# Editing a minibinder against the DnaA C-terminal domain-containing protein

The target is the chromosomal replication initiator DnaA C-terminal domain-containing protein.

Target sequence: MNKVEIFYKKVIEAVCKECGTDPVMMFSNNKERNVDARGVAITILADRKLSDNIISDLTGMTRQAVNRMRNLYPDRIRRSYYLRRTVESVKEELSGTV

Starting binder: MSARERLLEALRRLRRKVESGEVPLDAFLMVELAAFAYLRAGGDRREARRIQREALEIIKRGQ

Predicted complex (target, then binder):
Amino acid sequence: MNKVEIFYKKVIEAVCKECGTDPVMMFSNNKERNVDARGVAITILADRKLSDNIISDLTGMTRQAVNRMRNLYPDRIRRSYYLRRTVESVKEELSGTV
Amino acid sequence: MSARERLLEALRRLRRKVESGEVPLDAFLMVELAAFAYLRAGGDRREARRIQREALEIIKRGQ
Repeated sequence: MNKVEIFYKKVIEAVCKECGTDPVMMFSNNKERNVDARGVAITILADRKLSDNIISDLTGMTRQAVNRMRNLYPDRIRRSYYLRRTVESVKEELSGTV
Repeated sequence: MSARERLLEALRRLRRKVESGEVPLDAFLMVELAAFAYLRAGGDRREARRIQREALEIIKRGQ
């Protein structure tokens, strides 16, 4: 696996752990937990400068859906103690494995 | 083995896990990464999307 694939795998694993979901549920239903997991993951991938096209290719989501979530979730995260804690915990896991 | 063949093999492995009642989570992620690798190699986007959707349907029907 190349570096982008390795990073993506680590992000999905950390997000699933912190959100209490799994990769199948995360991408297969629209309950709030799973939508938030996708939004957190997309925000972290975008912060590492991955384009909407690359994120779309990784996730199987449309570019439009990726773009919408990339634009929506920073504000949602800022407004939610739960989501801020989730992002912080995910980022700690990622830096601990680098 | 080509990137397309690797993607198809990843899908077959996922299908086998679901049919045997094994936990499919890592196999699903391997389909997603193989689809990404196929697209990066110049693969057909419509085909990759179809395979990704099929992976979800296989798991959904196995539940």

All structures and outcomes here are computed rather than measured, with each effect drawn from comparing predicted interfaces.

## 1. Leu33→Ile

If I introduce Leu33→Ile into the starting binder, does predicted binding go down?

Result: No, it goes up, and this candidate becomes the incumbent, the design that later edits build on.

On the binder's second helix, Leu33 rests against target Glu5 and Tyr8. Isoleucine keeps both and adds target Met1 and Lys9, while binder Leu29 reaches target Ile12. Branching nearer the backbone may fit this surface better.

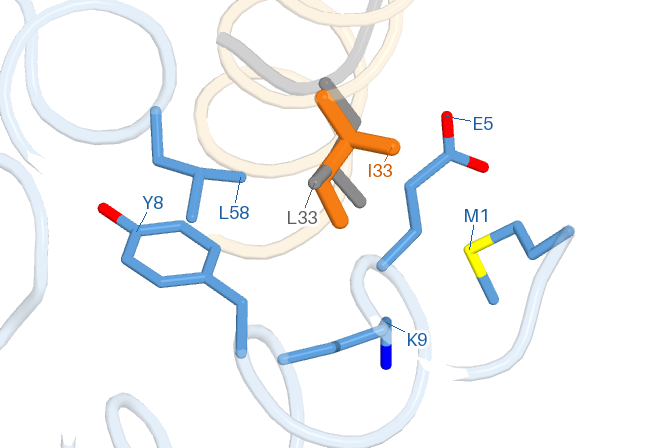
Leu33→Ile, with the old side chain gray, the new one orange, and target Met1, Glu5, Tyr8, Lys9 and Leu58 blue. Each close-up shows one of several predicted models, with close polar atoms joined by dashes; the text follows the consensus of the predictions, so the two can differ.

## 2. Leu39→Asn

Weaker or stronger in prediction: the binder with Leu39→Asn?

Result: Much weaker, so the incumbent stays.

Leu39, on binder helix 2, lies against target Asp57. With asparagine, the binder cannot be placed reliably, so its new contacts are unknown. A small polar group may be a poor substitute for leucine's nonpolar bulk.

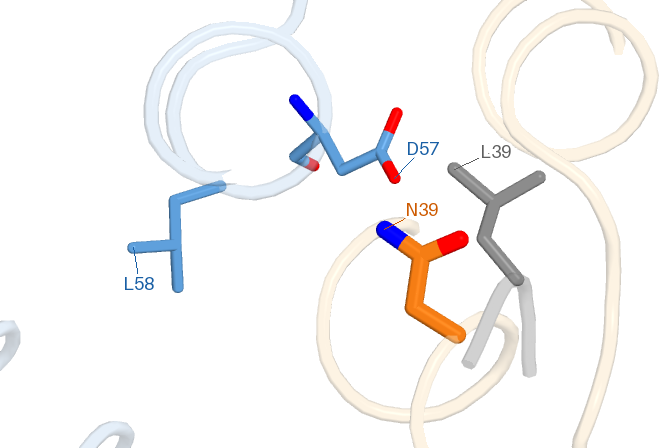
Leu39→Asn overlaid on the incumbent's pose, beside target Asp57 and Leu58.

## 3. Leu39→Tyr

How does predicted affinity change with Leu39→Tyr?

Result: It falls sharply, and the edit is dropped.

Tyrosine meets target Asp57 just as leucine does, so the contacts don't explain the loss. Together with the asparagine candidate, this suggests a need for a medium-sized aliphatic side chain.

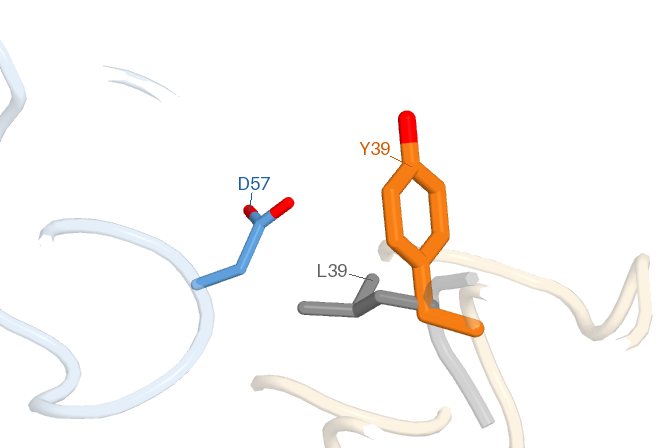
Leu39→Tyr beside target Asp57.

## 4. Gln52→Thr

Is the Gln52→Thr candidate predicted to be a stronger binder?

Result: No, a far weaker one. Glutamine stays.

From binder helix 3, Gln52 only grazes target Asp57 and Gly60, and the threonine candidate has no trustworthy pose. Threonine is shorter and less comfortable in helices, which may matter more than those faint contacts.

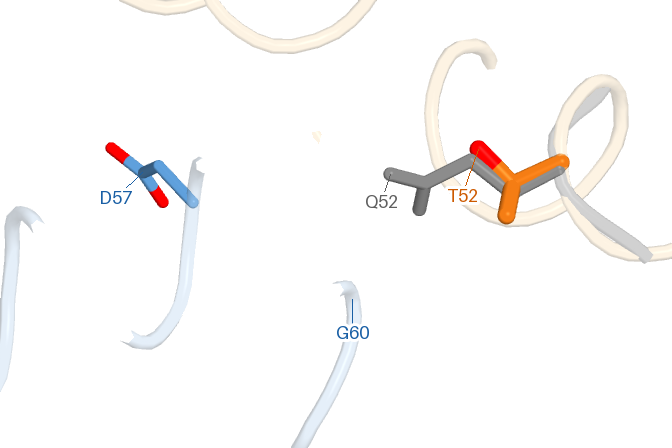
Gln52→Thr overlaid on the incumbent's pose, near target Asp57 and Gly60.

## 5. Ile33→Val

Where does Ile33→Val stand against the incumbent in predicted binding?

Result: Behind it, so isoleucine remains.

Valine holds target Met1 and Glu5 but loses Tyr8 and Lys9. Binder Leu25 and Leu29 gain target Pro23, apparently too little to compensate. Since valine branches like isoleucine and leucine matches isoleucine's size, the position seems to need both features.

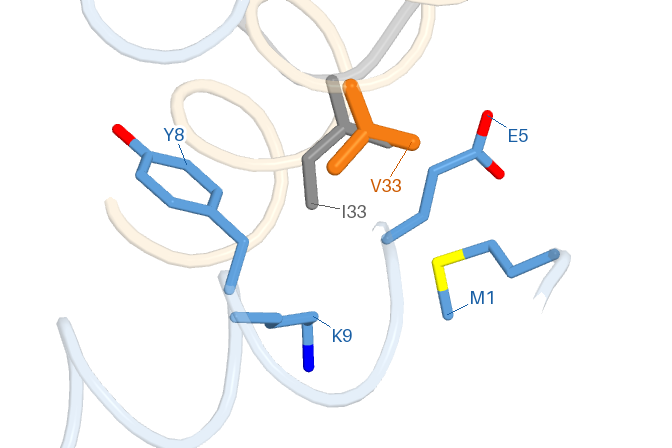
Ile33→Val with target Met1, Glu5, Tyr8 and Lys9.

## 6. Glu32→Gln

With Glu32→Gln, would the modelled binder hold the target more firmly?

Result: Yes, far more firmly. This is the new incumbent.

Glu32, on binder helix 2, merely brushes target Leu58, Thr59 and Gly60. Glutamine settles against target Tyr8 and Phe27 and hydrogen-bonds to Tyr8 and the Thr59 backbone. Its neutral amide is probably easier to bury, and it can donate hydrogen bonds, which a charged carboxylate cannot.

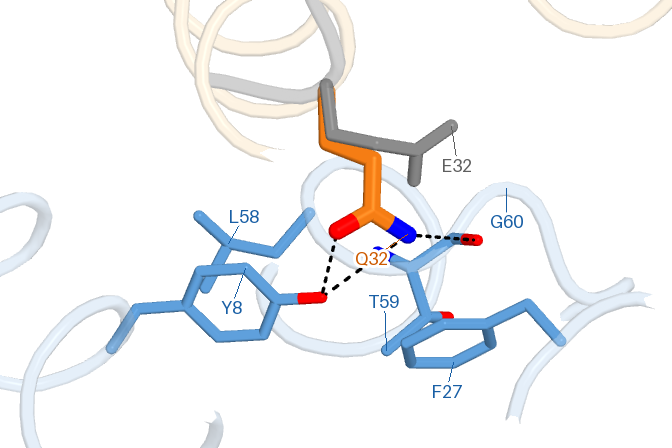
Glu32→Gln among target Tyr8, Phe27, Leu58, Thr59 and Gly60.

## 7. Arg16→Glu

If I introduce Arg16→Glu, does predicted binding drop?

Result: No, it holds steady, and the incumbent is unchanged.

Position 16 lies on binder helix 1, where neither residue makes lasting contact with the target. That likely explains why reversing the charge matters so little.

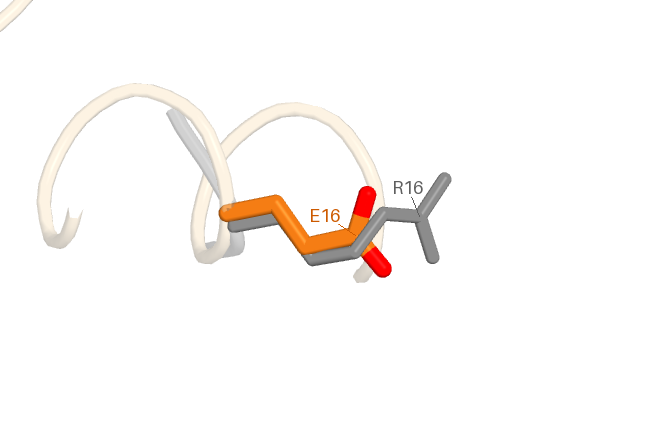
Arg16→Glu, with no target residue near enough to draw.

## 8. Gln52→Phe

Is predicted binding weaker or stronger with Gln52→Phe?

Result: Weaker, so the edit is set aside.

Binder Gln52 now skims the target from Asp57 to Gly60. Phenylalanine presses against target Thr59 and Gly60, but binder Arg49 loses a hydrogen bond to target Ser56. Given the threonine result, a long, flexible polar side chain seems to suit this spot.

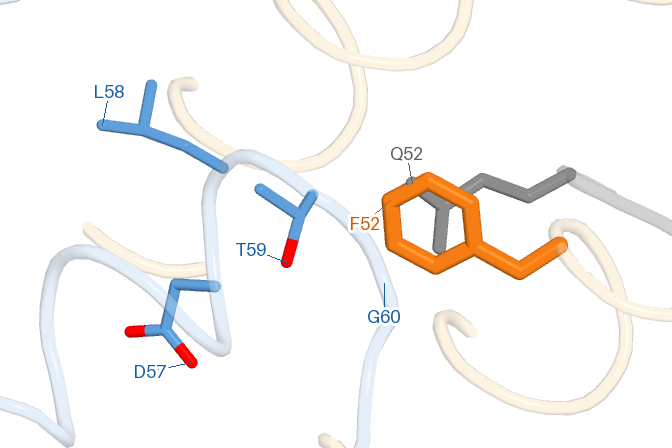
Gln52→Phe with target Asp57, Leu58, Thr59 and Gly60.

## 9. Val23→Ser

What happens to predicted affinity with Val23→Ser?

Result: It rises, and this candidate takes over as incumbent.

Neither residue in this binder loop engages the target steadily, but nearby binder Leu25 gains contact with target Pro23. The effect is presumably indirect, with serine perhaps letting the loop seat helix 2 differently.

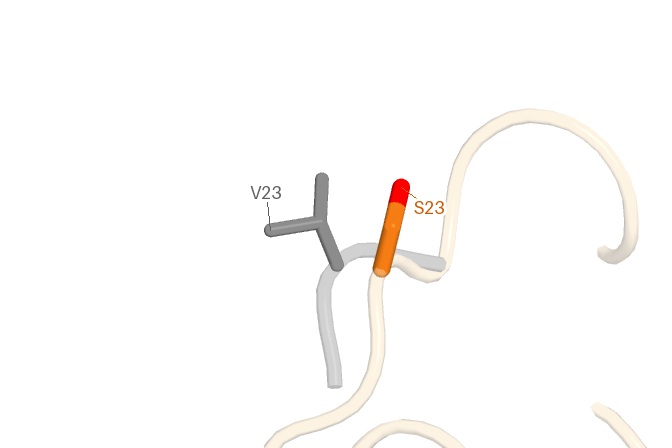
Val23→Ser, with no target residue within drawing distance.

## 10. Met30→Leu

Is the Met30→Leu candidate expected to bind more strongly?

Result: No, about equally. Methionine stays.

Met30, on binder helix 2, leans on target Lys9, which leucine hardly reaches. Binder Leu29 picks up target Tyr8 and Lys9, while it and binder Leu25 lose target Pro23. These shifts may cancel.

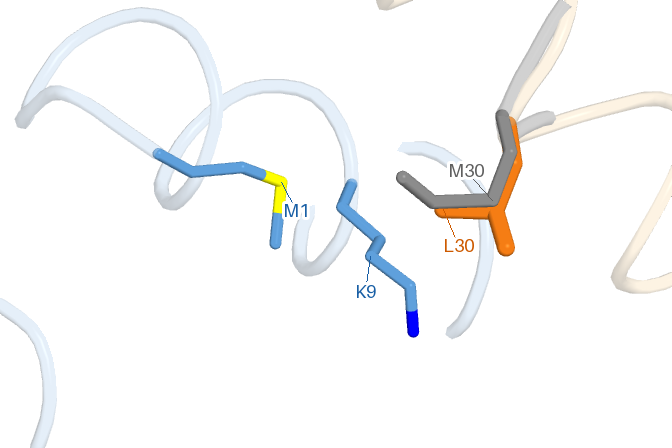
Met30→Leu beside target Met1 and Lys9.

## 11. Ile59→Gly

Where does Ile59→Gly place relative to the incumbent in computed binding?

Result: Ahead, making it the new incumbent.

Ile59, on binder helix 3, sits against target Val24, and glycine nearly gives up that contact. Binder Gln32 also loses target Phe27. In exchange, binder Leu56 meets target Phe27, binder Lys60 meets target Ser28, and binder Gln52 hydrogen-bonds to the target's Asp57 backbone. Removing bulk may let the helix settle closer.

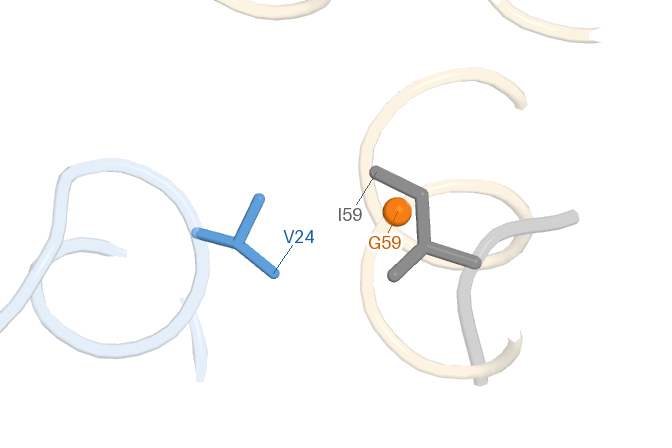
Ile59→Gly beside target Val24.

## 12. Leu56→Pro

Would Leu56→Pro give the binder a firmer predicted grip?

Result: No, about as firm as before. Leucine is kept.

Leu56, on binder helix 3, covers target Val24, Phe27 and Ser28, while proline retains only Ser28. Binder Gln32 regains target Phe27, binder Gln52 adds target Gly60, and binder Met30 loses target Lys9. The gains may offset the losses, though proline usually strains a helix.

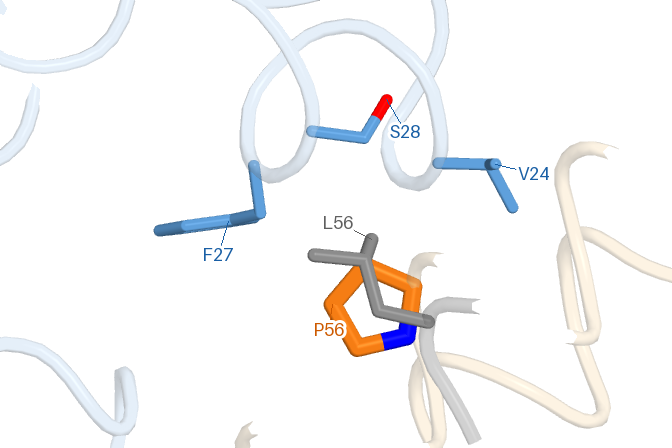
Leu56→Pro with target Val24, Phe27 and Ser28.

## 13. Gln63→Tyr

If I introduce Gln63→Tyr, does computed binding weaken?

Result: No, it stays level, and the incumbent stands.

At the binder's tail, Gln63 hydrogen-bonds to target Asp22 and touches Val24. Tyrosine does both and adds packing against target Asp22 and Met25. Extra contact at a potentially mobile chain end may be worth little.

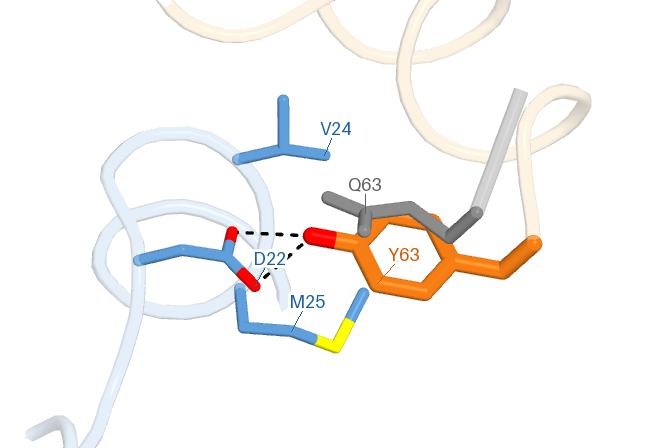
Gln63→Tyr with target Asp22, Val24 and Met25.

## 14. Asp26→Tyr

Weaker or stronger, as modelled: the binder with Asp26→Tyr?

Result: Neither, so aspartate stays.

Asp26, on binder helix 2, forms a salt bridge with target Lys9 but sits near the similarly charged target Glu13. Tyrosine simply lies against that lysine, which binder Ile33 stops touching. Losing an attraction and a repulsion together may balance out.

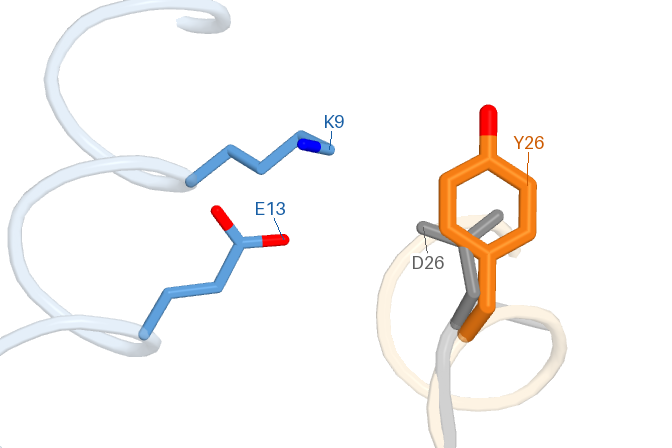
Asp26→Tyr beside target Lys9 and Glu13.

## 15. Arg49→Leu

How does predicted affinity respond to Arg49→Leu?

Result: It holds steady, and the edit is not carried forward.

Arg49, on binder helix 3, hydrogen-bonds to the side chain and backbone of target Ser56. Leucine instead rests on target Gly60, while binder Gln52 gains a hydrogen bond to the target's Leu58 backbone. This looks like an even trade.

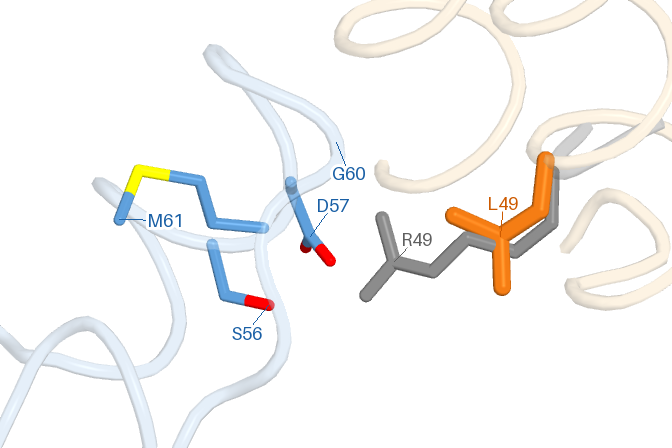
Arg49→Leu with target Ser56, Asp57, Gly60 and Met61.

## 16. Asp26→Ala

Is the Asp26→Ala candidate a stronger binder in prediction?

Result: No, it does about as well. The incumbent remains.

Alanine makes no persistent target contact, shedding both the salt bridge to target Lys9 and the like-charge pairing with Glu13. Binder Met30 also loses target Lys9. As with tyrosine, aspartate's net contribution appears small.

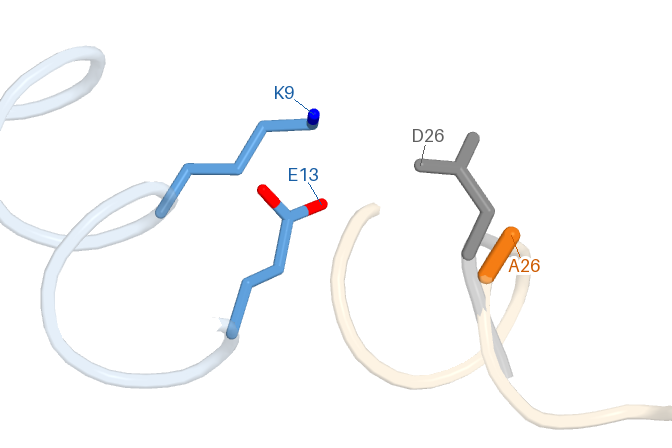
Asp26→Ala near target Lys9 and Glu13.

## What this target wants

The best design is candidate 11, carrying Val23→Ser, Glu32→Gln, Leu33→Ile and Ile59→Gly. It is predicted to bind far better than the start, with a confidently modelled interface.

Final binder: MSARERLLEALRRLRRKVESGESPLDAFLMVQIAAFAYLRAGGDRREARRIQREALEIGKRGQ

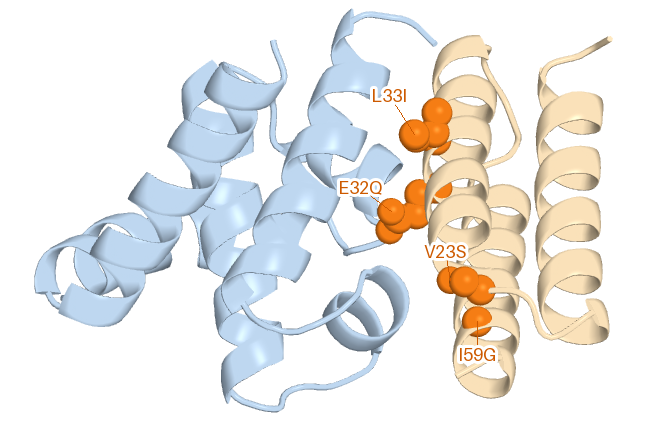
The final complex, with the target pale blue, the binder pale orange and side chains that differ from the start as orange spheres.

On binder helix 2, the predictions favor a neutral amide at 32 to bond with target Tyr8 and Thr59, isoleucine at 33 against the target's N-terminal region, and leucine at 39 beside target Asp57. Binder Leu25, Phe28, Leu29 and Phe36 supply nonpolar packing, and binder Arg40 and Arg45 form salt bridges with target Asp57, though no candidate tests these positions.

Elsewhere on the binder, the predictions favor flexible, polar glutamine at 52, tiny glycine at 59 and serine in the loop at 23. They disfavor glutamate at 32, leucine or valine at 33, asparagine or tyrosine at 39, and threonine or phenylalanine at 52. Binder positions 16, 26, 30, 49, 56 and 63 tolerate the edits tried, with no predicted gain.